# Mutating a nanobody against the copper chaperone PCu(A)C

The surface this nanobody covers on PCu(A)C, a copper chaperone from Alphaproteobacteria, is a patch of strands and adjoining loops. Alanines, leucines, a proline and a tryptophan offer nonpolar contacts there, mixed with histidines and positively charged lysine and arginine side chains.

Target sequence: MLSATTISTNVSAHSYKVGEIAVGHIWAPPPTEDADGLPIYGAILNNGNEAARLRAASVSVANDVKFRRIDGDIVSWPADIVFLPNKPLALAPWREHIWIAGLRRPISEGDTFELSLDFGPSGQLTVTVIVEPNEGH

Starting nanobody: QVQLQESGGGLVQAGGSLRLSCAASGTIVSTYDSGWYRQAPGKEREFVATIFIDGYTMYADSVKGRFTISRDNAKNTVYLQMNSLKPEDTAVYYCAVREDDPYSEDYWGQGTQVTVSS

Every structure here, and every gain, loss or tie, comes from computation rather than measurement. Residues are numbered sequentially along each chain, without an antibody numbering scheme. Each design mutates the nanobody and is compared with the working design, the best one so far.

At the start, the nanobody's CDR2 loop lies across the target's Ala43 and its stretch from Pro88 to Ala90, while CDR3 meets target Lys87 and Arg95. The framework joins in: Tyr37 and Phe47 contact target Asn86, and Asp61 pairs with target Lys17.

## D54L

Asp54, in CDR2, rests against target His137. With leucine here, the nanobody is predicted to bind more tightly. Leu54 lies against target Trp94, and a nonpolar side chain probably suits that aromatic ring. This becomes the working design.

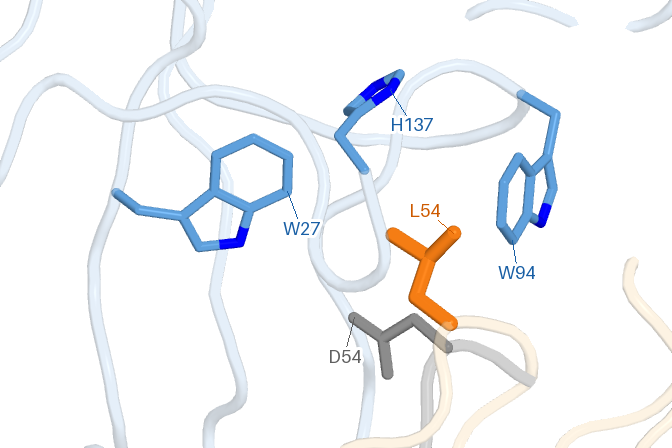
D54L near target Trp27, Trp94 and His137, with the old side chain gray, the new one orange and target residues blue. In every panel, a dashed line is a polar contact in that particular model; the text counts only contacts that most of the models share.

## R98W+D100N

In CDR3, Arg98 touches target Lys87 and hydrogen-bonds to the backbone of target Pro88, close to the like charges of target Lys87 and Arg95. Asp100 forms a salt bridge with that arginine and a hydrogen bond to target Trp94.

The pair is predicted to be beneficial and is carried forward. Trp98 keeps the backbone bond and covers target Lys87 and Pro88, while Asn100 hydrogen-bonds to target Arg95. Relief of charge repulsion may contribute, though this design cannot divide the credit. The gain comes even though nanobody positions 33 and 100 both lose salt bridges to target Arg95.

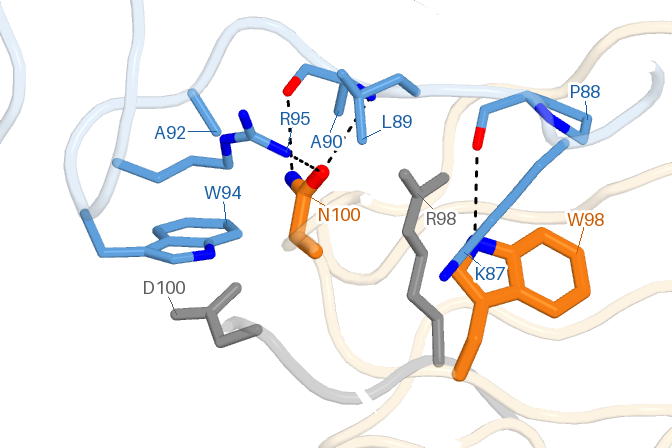
R98W+D100N beside target Lys87, Pro88, Ala90, Trp94 and Arg95.

## I53V+Y56M

In CDR2, Ile53 touches target Trp94, while Tyr56 lies against target Gly42 and Ala43 and hydrogen-bonds to the glycine's backbone. The change is predicted to be neutral and is not kept. Val53 still reaches the tryptophan, and Met56 contacts target Trp27 and Gly42, perhaps making up for the lost hydrogen bond.

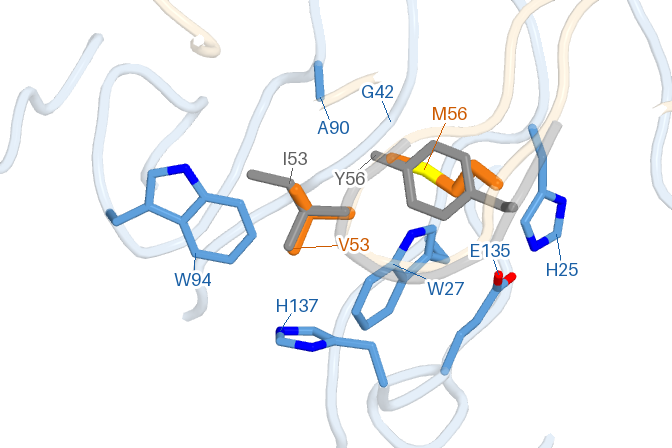
I53V+Y56M near target Trp27, Gly42 and Trp94.

## D33L+L54D

Asp33, in CDR1, now has no steady partner, and Leu54 touches target Trp94 and His137. Leucine at 33, with aspartate restored at 54, is predicted to stabilize the complex, and both mutations enter the working design.

Leu33 only grazes target Pro88, Leu89 and Ala90, and Asp54 keeps just the histidine contact. Elsewhere, nanobody Thr31 gains a contact with target Trp94, and Phe47 one with target Asn86. Removing an unpaired charge beside a nonpolar patch may help, but the two effects are not separated.

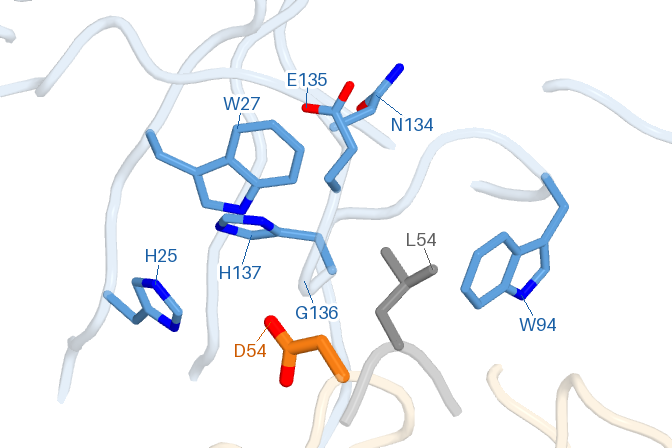
L54D near target Trp27, Trp94 and His137.

## L33T

Leu33 sits at the edge of contact with target Pro88, Leu89 and Ala90. Threonine in its place is predicted to bind much more weakly, so leucine stays. Thr33 touches target Pro88, but nanobody Thr31 loses target Trp94, and the framework loses contacts with target Asn86. Leucine's own light contacts hardly explain so large an effect; its bulk may help seat the surrounding residues.

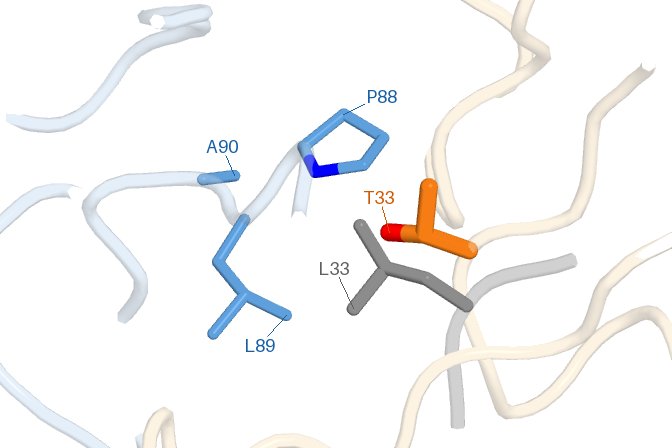
L33T opposite target Pro88, Leu89 and Ala90.

## N100W+D101W

In the working design, Asn100 hydrogen-bonds to the backbone of target Ala90 and, through its own backbone, to target Arg95. Its CDR3 neighbor Asp101 forms a salt bridge with target Arg69 and a backbone bond to target Lys87.

Two tryptophans here are expected to hurt considerably and are discarded. Trp100 lies against target Trp94 and Arg95, and Trp101 against target Asp71 and Arg95. These contacts apparently cannot replace the salt bridge and the bonds lost to target Ala90, Lys87 and Pro88.

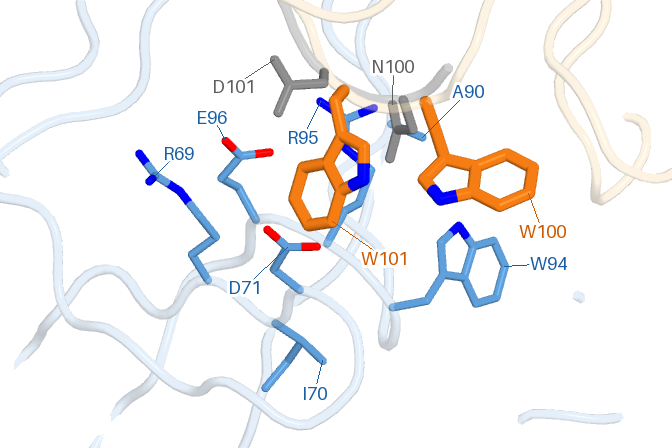
N100W+D101W among target Arg69, Asp71, Ala90, Trp94 and Arg95.

## W98Y+D101M

Trp98 covers target Lys87 and Pro88 and bonds to the proline's backbone, while Asp101 pairs with target Arg69. This combination is predicted to be deleterious and is dropped. Tyr98 touches the same residues without the hydrogen bond, and Met101 trades the salt bridge for contact with target Arg95. Either loss could be responsible.

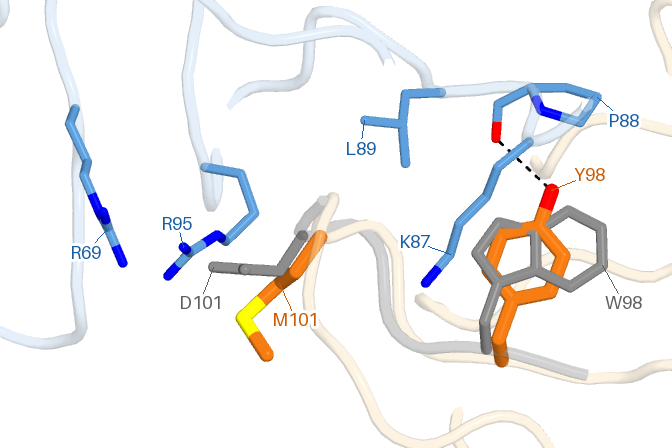
W98Y+D101M near target Arg69, Lys87, Pro88 and Arg95.

## T31N+S104V

Thr31, in CDR1, touches target Trp94, and Ser104, in CDR3, bonds through its backbone to target Lys87. Predicted binding is about the same with both mutations, so the working design stands. Asn31 has no steady partner, but Val104 keeps the bond, which needs no particular side chain.

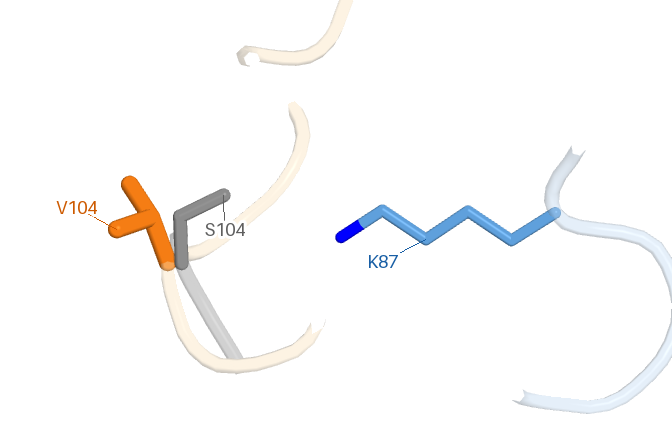
S104V beside target Lys87.

## N100D

Asn100 contacts target Ala90 and Arg95, with a hydrogen bond to each. Restoring the original aspartate is predicted to destabilize the complex greatly, and asparagine is retained.

Asp100 forms a salt bridge with target Arg95 but loses target Ala90, and nanobody Phe47 loses target Asn86 and Pro88. Asparagine's amide can donate a hydrogen bond to a backbone carbonyl, which a charged aspartate cannot. That bond, also missing with Trp100, seems more valuable here than the charge pair.

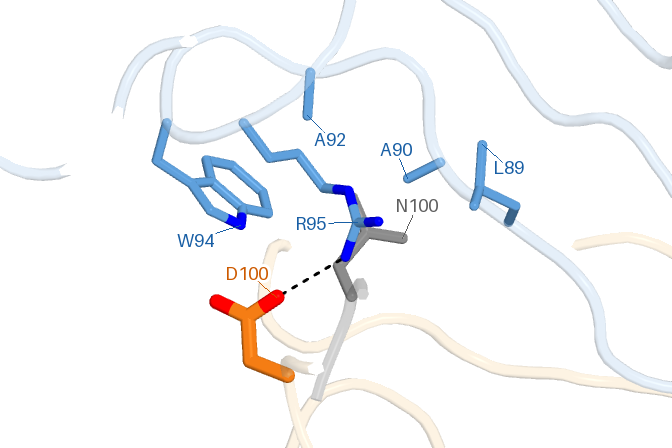
N100D near target Ala90, Trp94 and Arg95.

## T31D+S104K

Thr31 rests on target Trp94, and the backbone of Ser104 bonds to target Lys87. Charged residues at these positions are predicted to be neutral together and are not adopted. Asp31 makes no lasting contact, while Lys104 preserves the backbone bond. Both positions again appear tolerant.

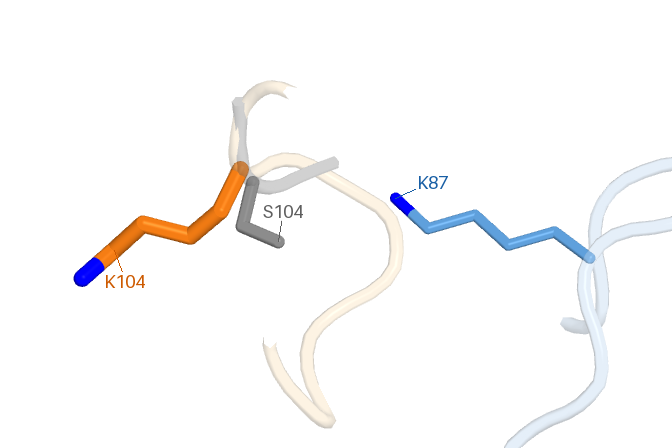
S104K next to target Lys87.

## F52I+P102E

Phe52, in CDR2, spans target Ala43, Pro88, Leu89 and Ala90. Pro102, in CDR3, touches target Leu84 and Leu89 and makes a backbone bond to target Lys87.

The pair is predicted to be strongly deleterious and is rejected. The modelled binding position is too uncertain to assign new contacts. Plausibly, isoleucine covers less of the patch, or glutamate loosens the loop and places a charge beside leucines.

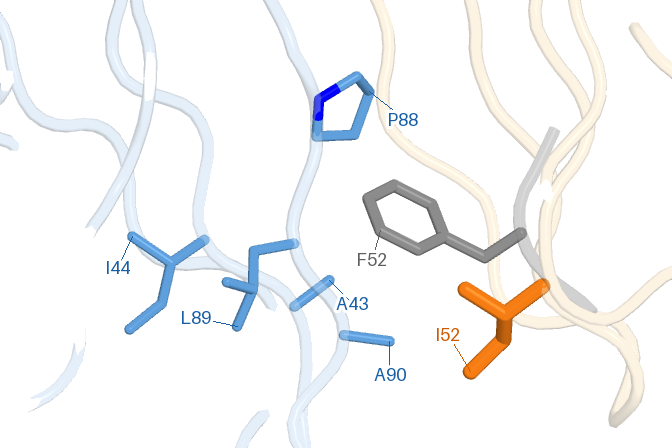
F52I with target Ala43, Pro88, Leu89 and Ala90.

## T50D+Y103R

Thr50, in CDR2, touches target Pro88, and Tyr103, in CDR3, touches target Leu84. This design is predicted to bind far more weakly and is set aside. No reliable arrangement of the complex emerges, so any explanation is tentative: both mutations put a charge where a nonpolar contact was.

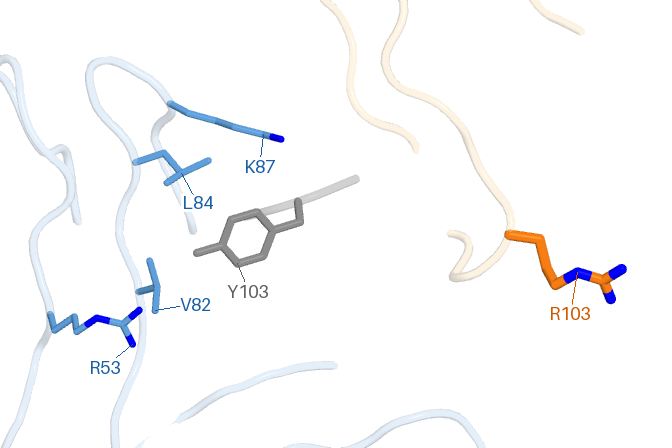
Y103R near target Arg53, Val82, Leu84 and Lys87, with the variant superimposed on the earlier design's pose.

## L33V+D54E

Leu33 skims target Pro88, Leu89 and Ala90, while Asp54 meets target His137. Shortening the first and lengthening the second is expected to hurt, and neither is kept. Val33 touches target Pro88, and Glu54 retains the histidine. Nanobody Thr31 and Phe47 lose contacts, much as with L33T, suggesting that a short, branched residue at 33 supports them poorly. Glutamate may also contribute.

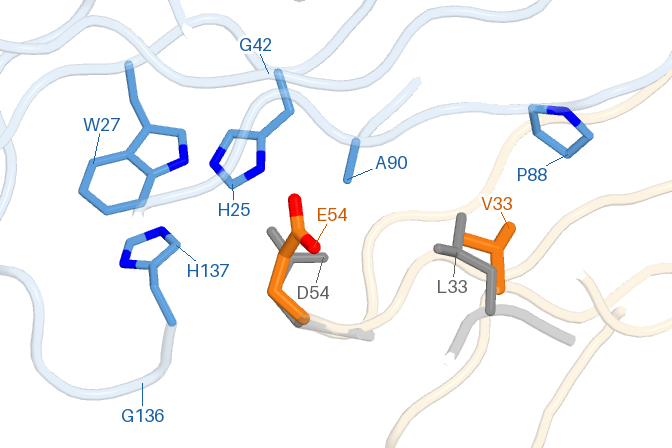
L33V+D54E near target Pro88, Ala90 and His137.

## T50L+D106W

Thr50 lies against target Pro88, and Asp106, in CDR3, forms a salt bridge with target Lys87. Enlarging both is predicted to destabilize the complex severely, leaving the working design in place. The model gives no trustworthy placement from which to read contacts. Crowding at 50 or the missing charge at 106 could be the cause.

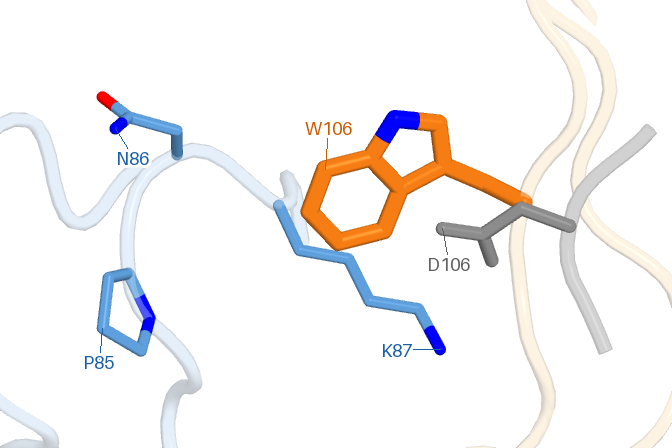
D106W beside target Pro85, Asn86 and Lys87.

## W98Y

Trp98 lies over target Lys87 and Pro88, bonded to the proline's backbone. On its own, tyrosine here is predicted to bind much more weakly, so tryptophan remains.

Tyr98 keeps both neighbors but loses the hydrogen bond, and nanobody Ser104 loses its bond to target Lys87. An aromatic ring alone seems insufficient; the indole NH is probably well placed as a donor. The milder predicted loss with W98Y+D101M hints that methionine partly compensates in that setting.

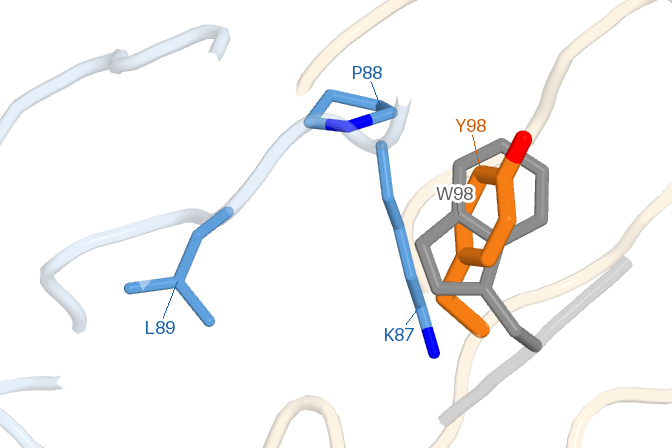
W98Y against target Lys87, Pro88 and Leu89.

## D54Y+Y103V

Asp54 touches target His137, and Tyr103 touches target Leu84. Their replacement is predicted to leave binding essentially unchanged and is not carried forward. Tyr54 adds contact with target Trp27, while Val103 has no steady partner. The effects may cancel, or both may be small.

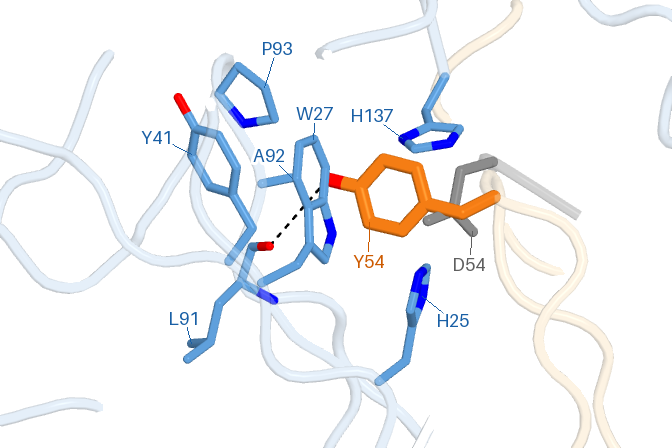
D54Y near target His25, Trp27 and His137.

## The resulting nanobody

The best design overall carries D33L+R98W+D100N, with position 54 back at aspartate. It is predicted to bind much more tightly than the starting nanobody, and its interface is modelled with confidence.

Final sequence: QVQLQESGGGLVQAGGSLRLSCAASGTIVSTYLSGWYRQAPGKEREFVATIFIDGYTMYADSVKGRFTISRDNAKNTVYLQMNSLKPEDTAVYYCAVWENDPYSEDYWGQGTQVTVSS

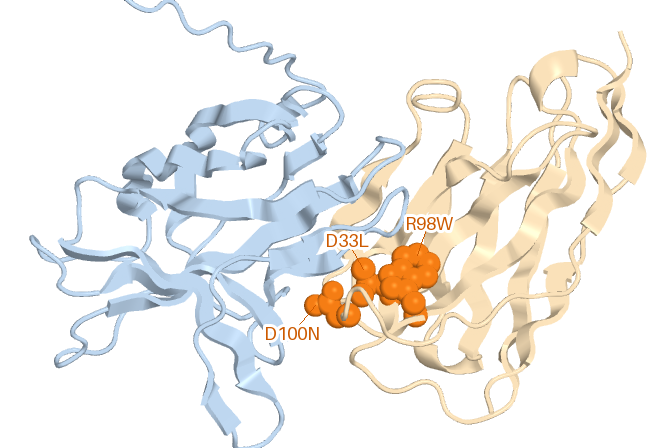
The final complex, with the target pale blue, the nanobody pale orange and side chains that differ from the start as orange spheres.

## What this target wants from a binder

The predictions favor a binder that covers the target's stretch from Lys87 to Ala90 and hydrogen-bonds to its backbone. Single mutations give the clearest support to three nanobody residues: tryptophan at 98, bonding to target Pro88; a neutral amide at 100, bonding to target Ala90; and leucine at 33, beside the nonpolar patch.

Paired mutations suggest, less firmly, keeping aromatic Phe52, small Thr50 and rigid Pro102 against the nonpolar surface, and acidic Asp101 and Asp106 opposite target Arg69 and Lys87. Nanobody Tyr37, Phe47, Met58 and Asp61 also contact the target, but their importance is untested. Positions 31, 53, 54, 56 and 104 appear more forgiving, and 103 accepts valine alongside D54Y.

The predictions argue against short, branched residues at 33, tyrosine at 98, paired bulky rings at 100 and 101, and probably new charges against the target's proline and leucines. Nor do they reward every opposite charge: at nanobody position 100, neutral asparagine is favored over an aspartate that pairs with target Arg95.